The target is a WH2 domain-containing protein from a Veillonellaceae bacterium.

Target sequence: MSKYDDLCAEYQQASARFNQYADYCYTFTDEFFTGLKEYLDCPDDTIKFYAPQDMLDIKQGCDLKKALLHSPDGYYSLCFSLTLKNSGEQDVVLAALRIKKASDYFLVKVGLSRKEFEISAKEDFIPAFDYIYDSIKNYYQRDGFIKSTSNPIGFAV

Starting minibinder: NEFEEIEQKAIMRFIDVAKKKAKSKKLKRAASKLIMKLIIKPQSLEEDSEEIMKKFLKLVDESIEEFLRLREEEER

Modelled complex:
């Protein structure tokens, strides 16, 4: 076995570990959004995904797998939108999401939140969902709310 | 958290500027990247203090200025 063959074997093993990490993060993120849709009881077409660099092009979503952007610190980042409807009008809420797998749990950060949510079981999603829901609810409950007439993005989490 | 709300409003201000002034896909992507760099904050800016919040607001203003500079270059 050559030294070159040894290096190729190390590369193959490292690549496999990374692919497994990527698969874990994708599967987790898919479960997160399945749970969020159930939590909100929202129509299927009201949530869209975006790669971070495309967050301002809200008319086109993409597959969740294409929305996830890996960074060297181990986090995957994406953006998603929730479309809220009112009698033929609508408002779009954007949020950034960051996910990282630790050994026995996932870490989730939502937008600019100082809180990092640790998720090892499905019930652990609820605090993160509550944060998203409460953030949006508080925005619309404010006395200073101003209806956007020209900008479809009304709020970002 | 009061500082989160102030920082969120600053990000929305940048989004509003970008939606009004980014007319090309290139400029929308540039603004998106700048906004995401702000949202993905350095660990040193995650402290819950007024000083750190003010540093974040300054970074937002600087990012808006950079976006506007890129827009002027494209419109030339």
């Amino acid at each position: 076995m050559s030294k070159y063959d040894d290096l190729c074997a190390e590369y193959q093993q490292a690549s496999a570990r990374f692919n497994q990490y990527a698969d874990y993060c994708y599967t987790f993120t898919d479960e997160f959004f399945t749970g969020l849709k159930e939590y909100l009881d929202c129509p299927d077409d009201t949530i869209k995904f975006y790669a971070p660099q495309d967050m301002l092009d809200i008319k086109q979503g993409c597959d969740l797998k294409k929305a996830l952007l890996h960074s060297p610190d181990g986090y995957y980042s994406l953006c998603f939108s929730l479309t809220l409807k009112n009698s033929g009008e609508q408002d779009v809420v954007l949020a950034a999401l960051r996910i990282k797998k630790a050994s026995d749990y996932f870490l989730v950060k939502v937008g600019l939140s100082r809180k990092e949510f640790e998720i090892s079981a499905k019930e652990d999603f609820i605090p993160a969902f509550d944060y998203i829901y409460d953030s949006i609810k508080n925005y619309y409950q404010r006395d200073g709310f101003i209806k956007s007439t020209s900008n479809p993005i009304g709020f970002a989490v | 958290n009061e500082f989160e709300e102030i920082e969120q409003k600053a990000i929305m201000r940048f989004i509003d500027v970008a939606k009004k002034k980014a007319k090309s896909k290139k400029l929308k992507r540039a603004a998106s990247k700048l906004i995401m760099k702000l949202i993905i904050k350095p660990q040193s800016l995650e402290e819950d203090s007024e000083e750190i919040m003010k540093k974040f607001l300054k970074l937002v203003d600087e990012s808006i200025e950079e976006f506007l500079r890129l827009r002027e270059e494209e419109e030339r």

Every structure and binding outcome here comes from prediction, and none has been measured.

Problem. Lys28, in the binder's second helix, only grazes the target's Gln53 and Leu56. What does isoleucine in place of Lys28 do?

Solution. The predicted effect is positive, and this design becomes the template, the best so far, on which the next step builds. Ile28 packs against target Leu56 and Asp57. A branched hydrocarbon probably covers the leucine better than a flexible, charged lysine, enough to outweigh salt bridges lost at binder Glu46 and Asp48.

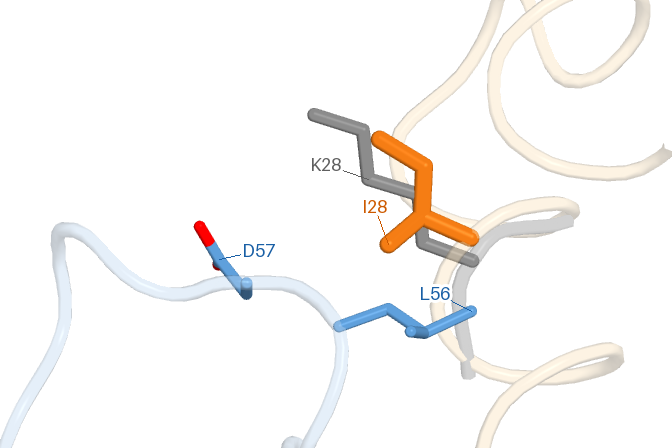
Isoleucine in place of Lys28 beside target Leu56 and Asp57, with the old side chain gray, the new one orange and target residues blue. These views use one predicted model apiece and draw its polar contacts as dashes; the text goes by what most predictions agree on, which may be fewer bonds.

Problem. In the first helix, Lys19 lies against target Asn151 and Ile153 and hydrogen-bonds to the Asn151 backbone, while Leu45, in a binder loop, has no lasting partner. How does the template fare with leucine in place of Lys19 and glutamine in place of Leu45?

Solution. It ranks better, and both swaps are kept. Leu19 rests on target Pro152 and Ile153, binder Met12 gains Ile153 and Ala156, and binder Asp16 hydrogen-bonds to Asn151. Gln45 stays free. A better nonpolar fit at 19 is plausible, though the swaps are not tested separately.

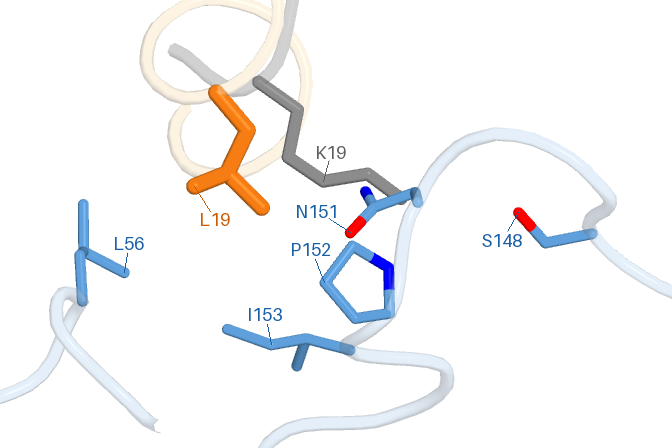
Leucine in place of Lys19, with target Leu56, Asn151, Pro152 and Ile153.

Problem. Ile52, in the binder's third helix, packs against target Arg114. What follows from glutamine in place of Ile52?

Solution. The rank is about level, so the template stays. Gln52 hydrogen-bonds to Arg114, apparently an even trade for the packing.

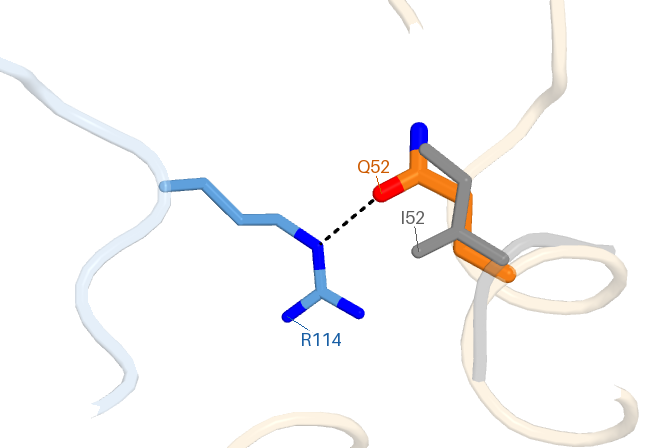
Glutamine in place of Ile52, near target Arg114.

Problem. Binder Glu5 and Arg29 form salt bridges with target Arg142 and Asp54, respectively. What happens with aspartate in place of Glu5 and tyrosine in place of Arg29?

Solution. The design ranks far lower and is dropped. Asp5 finds no stable partner, and Tyr29 only brushes target Gln53 and Asp54. Aspartate may be too short and tyrosine lacks the charge, so either lost bridge could be responsible.

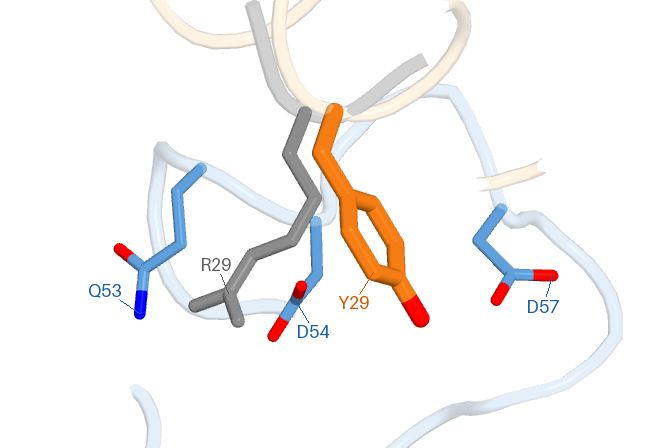
Tyrosine in place of Arg29, with target Gln53, Asp54 and Asp57.

Problem. Asn1, at the binder's tip, skims target Arg114. Binder Glu4 packs against Ser113 and Arg114 and hydrogen-bonds to Tyr131 and the Arg114 backbone. What is the effect of arginine in place of Asn1 and aspartate in place of Glu4?

Solution. The pair is inferior by the score and is not kept. Arg1 hydrogen-bonds through its backbone to Arg114, but Asp4 holds no steady contact. Glutamate's extra carbon probably supplies needed reach, although Arg1 may share the blame.

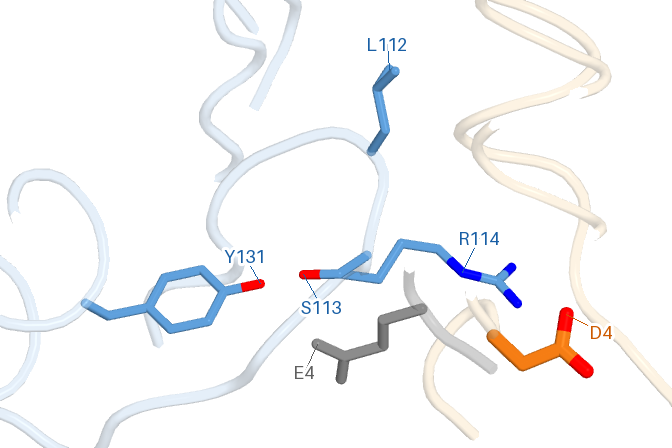
Aspartate in place of Glu4, with target Leu112, Ser113, Arg114 and Tyr131.

Problem. Met12, in the binder's first helix, lies along target Ile153, Gly154, Phe155 and Ala156. How does phenylalanine in place of Met12 compare?

Solution. It ranks worse, and methionine stays. Phe12 keeps Gly154 and Phe155 but loses Ile153 and Ala156. A rigid ring may follow this loop less well than a flexible chain.

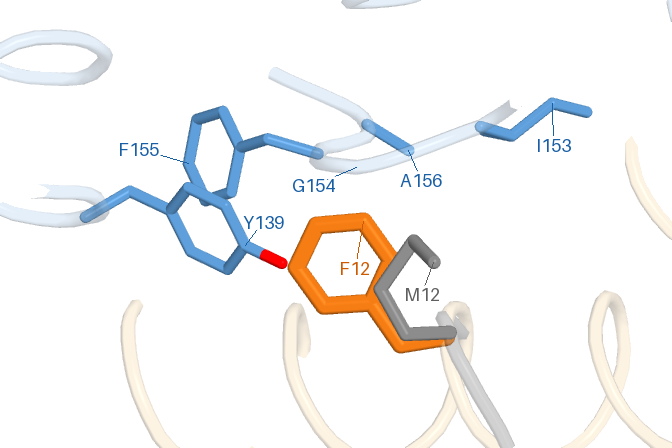
Phenylalanine in place of Met12, with target Tyr139 and Ile153 through Ala156.

Problem. In the second helix, Arg29 pairs with target Asp54, while Ser32 sits against Gln53 and hydrogen-bonds to the Leu56 backbone. What comes of asparagine in place of Arg29 and phenylalanine in place of Ser32?

Solution. The predicted effect is strongly negative, and the template stands. The binder shifts on the target: Phe32 packs against Tyr50, Leu56, Ile58, Leu94 and Ile153, while Asn29 makes only glancing contact and binder Glu4 loses Tyr131. The ring may not fit where serine sat, though the lost salt bridge could also matter.

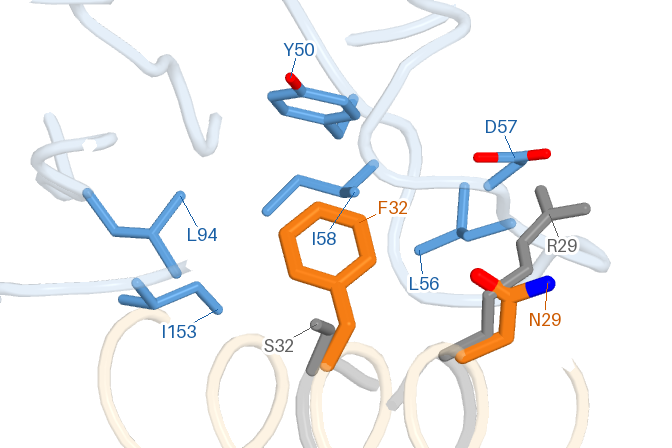
Phenylalanine in place of Ser32 and asparagine in place of Arg29, with the old binder laid onto the new pose near target Tyr50, Leu56, Asp57, Ile58, Leu94 and Ile153.

Problem. Binder Leu19 rests on target Pro152 and Ile153, and binder Lys25 hardly reaches Asp57. Where does a design rank with phenylalanine in place of Leu19 and glutamate in place of Lys25?

Solution. It ranks far lower and is set aside. Phe19 adds contact with target Asn151 and Glu25 has no steady partner, but the binder moves and its Arg29 parts from Asp54. Bulk at 19 or repulsion between Glu25 and the acidic target loop could be the cause.

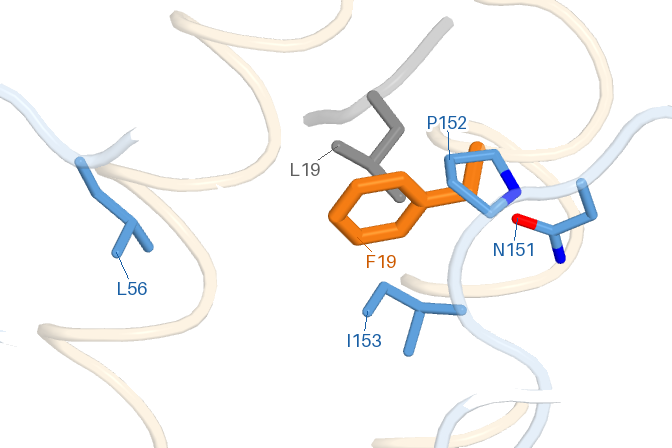
Phenylalanine in place of Leu19, with target Leu56, Asn151, Pro152 and Ile153.

Problem. Binder Asn1 lightly touches target Arg114, and Asp16, in the first helix, hydrogen-bonds to target Asn151. What results from leucine in place of Asn1 and asparagine in place of Asp16?

Solution. The pair is predicted to diminish binding sharply and is discarded. No reliable bound arrangement emerges, so new contacts cannot be read. Trading the carboxylate at 16 for an amide may weaken its hydrogen bond, but this step does not isolate that swap.

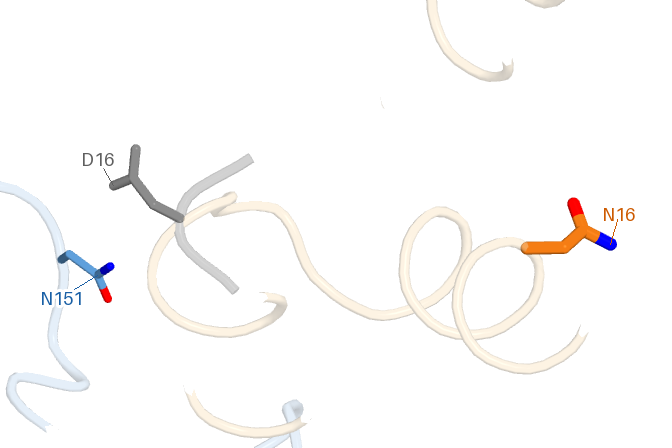
Asparagine in place of Asp16 near target Asn151, with the variant laid onto the earlier design's pose.

Problem. Binder Arg29 bridges to target Asp54, and nearby Ala31 just meets target Leu56. What do isoleucine in place of Arg29 and serine in place of Ala31 do?

Solution. They rank far worse and are rejected, with the binder's placement left uncertain. Isoleucine cannot form the salt bridge, and serine favors a helix less than alanine does. Every replacement of Arg29 has accompanied a steep fall, which suggests its charge matters, though each came with another swap.

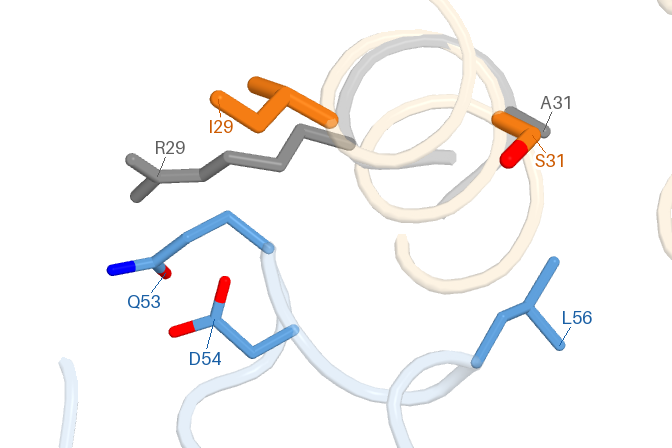
Isoleucine in place of Arg29 and serine in place of Ala31 near target Gln53, Asp54 and Leu56, with the variant laid onto the earlier design's pose.

Problem. Glu7, in the first helix, forms a salt bridge with target Arg114, and Ile40, in the second, packs against target Arg98. What about lysine in place of Glu7 and glutamate in place of Ile40?

Solution. The predicted effect is negative, so neither is kept. Lys7 merely grazes target Leu112, and Glu40 hydrogen-bonds to target Ser77 instead of pairing with Arg98. Either the reversed charge near Arg114 or the lost packing could account for this.

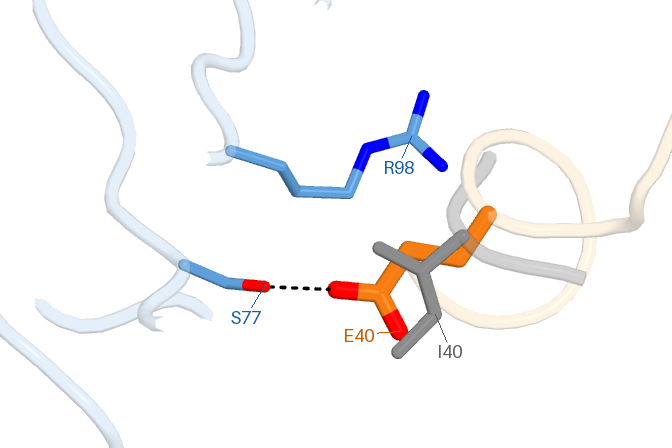
Glutamate in place of Ile40, with target Ser77 and Arg98.

Problem. Binder Ser32 touches target Gln53 and hydrogen-bonds to the Leu56 backbone. How does isoleucine in place of Ser32 fare?

Solution. It is far inferior by the score, and serine stays. The prediction gives no dependable placement. As with phenylalanine, a larger side chain probably crowds the target loop.

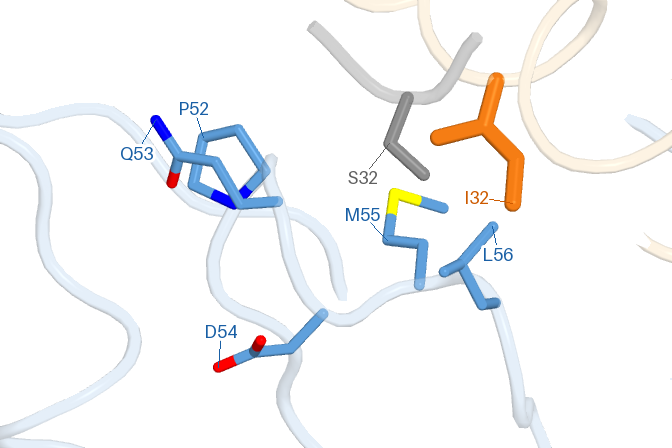
Isoleucine in place of Ser32, with target Pro52 through Leu56.

Problem. Binder Glu7 pairs with target Arg114. What does aspartate in place of Glu7 do?

Solution. The swap is predicted to diminish binding greatly and is dropped. Asp7 has no lasting contact, and farther along the helix Met12 loses target Gly154 and Asp16 loses Asn151. Aspartate is shorter and less suited to a helix, so it may both miss the arginine and unsettle its neighbors.

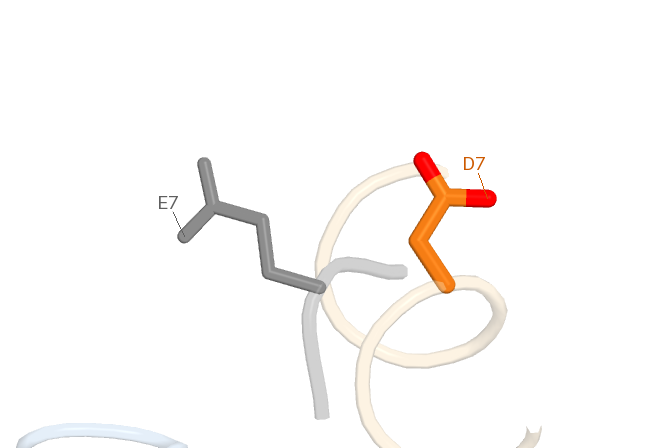
Aspartate in place of Glu7, with the old binder laid onto the new pose and no target residue close enough to draw.

Problem. Binder Asp16 hydrogen-bonds to target Asn151. What is the outcome with glutamine in place of Asp16?

Solution. It ranks far worse, leaving the template unchanged, and no trustworthy complex is predicted. This swap stands alone, so position 16 itself matters. Together with the asparagine result, it suggests that a neutral amide cannot stand in for the carboxylate.

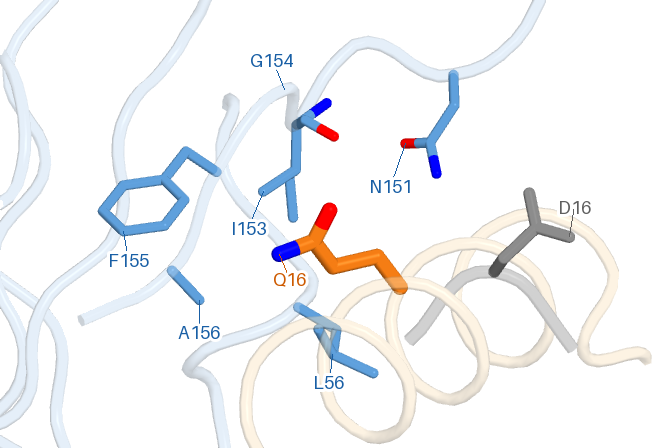
Glutamine in place of Asp16 near target Leu56, Asn151 and Ile153 through Ala156, with the variant laid onto the earlier design's pose.

Problem. In the second helix, Lys33 lies against target Gln53, and Pro42 has no regular partner. What happens with glutamate in place of Lys33 and alanine in place of Pro42?

Solution. The pair is predicted to boost binding and joins the template. Glu33 still lies against Gln53, Ala42 packs on target Leu112, and binder Met36 and Gln43 gain packing against Arg98. Removing proline may let the helix end settle onto the target, but the glutamate could contribute too.

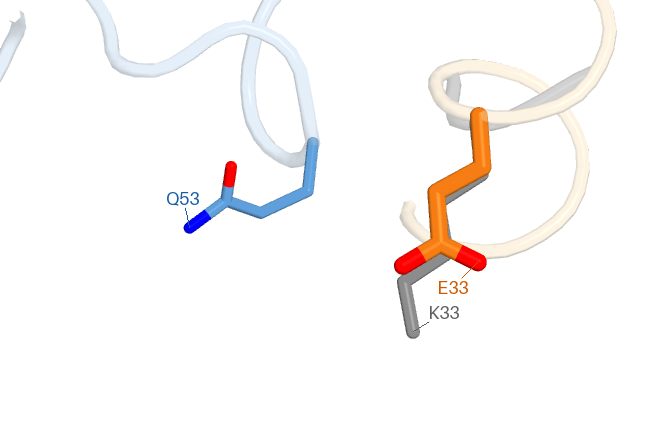
Glutamate in place of Lys33, beside target Gln53.

Problem. Binder Met12 spans target Ile153 through Ala156, and binder Ser32 hydrogen-bonds to the backbone of Gln53 and Leu56. How do leucine in place of Met12 and glycine in place of Ser32 compare?

Solution. The rank is essentially unchanged, and the template is retained. Leu12 touches only Gly154 and Phe155, Gly32 skims its target loop, and binder Glu7 loses its bridge to Arg114. Small size may matter more than hydrogen bonding at 32. Since Leu12 loses the same contacts as Phe12, and Asp7 lost the same bridge, those losses alone do not explain the earlier falls.

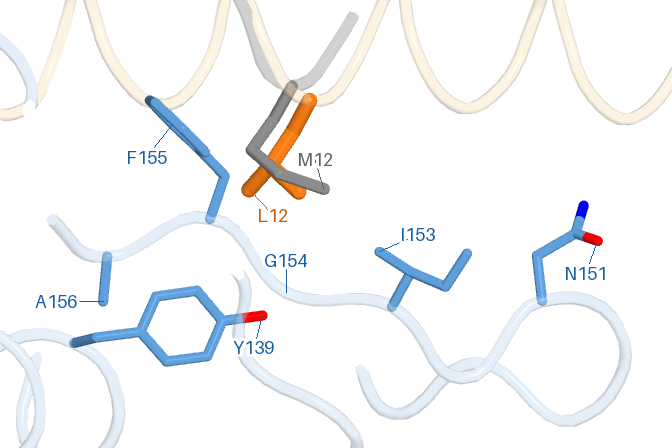
Leucine in place of Met12, with target Tyr139, Asn151 and Ile153 through Ala156.

The best design overall is the template from step 15, carrying Leu19, Ile28, Glu33, Ala42 and Gln45. It ranks far higher than the start, and its interface is predicted with confidence.

Final sequence: NEFEEIEQKAIMRFIDVALKKAKSKKLIRAASELIMKLIIKAQSQEEDSEEIMKKFLKLVDESIEEFLRLREEEER

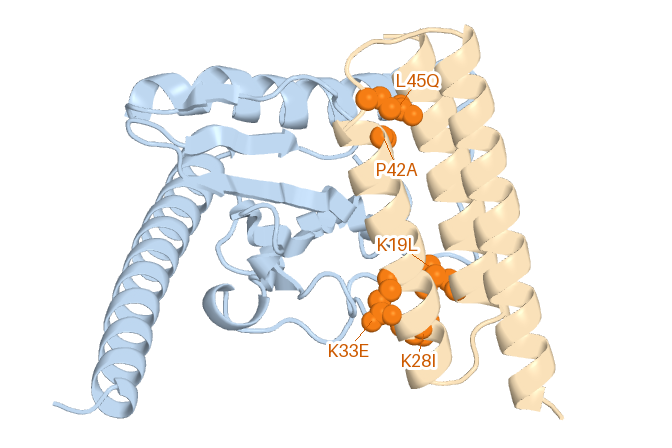
The whole final complex, with the target pale blue, the binder pale orange and side chains that differ from the start as orange spheres.

Against this target, the predictions favor a nonpolar face built from two binder helices. Met12, Ile15 and Leu19 cover the target loop around Ile153, while Ile28 and Ile35 meet Leu56. Met36, Ile39, Ile40 and Ala42 extend across target Ala96, Arg98 and Leu112. Of these, positions 15, 35, 36 and 39 were never varied. Medium-sized aliphatic side chains appear to suit 12, 19 and 28, and 32 seems to need a small residue such as serine or glycine.

Around that face, the predictions favor binder Asp16 at target Asn151, Arg29 at Asp54, and long glutamates at 4, 5 and 7, reaching Tyr131, Arg142 and Arg114 respectively. They argue against shortening those glutamates, removing the charge at 16 or 29, adding bulk at 32, or placing phenylalanine at 12 or 19. That evidence is firmest at 7, 12, 16 and 32, where swaps were tested alone.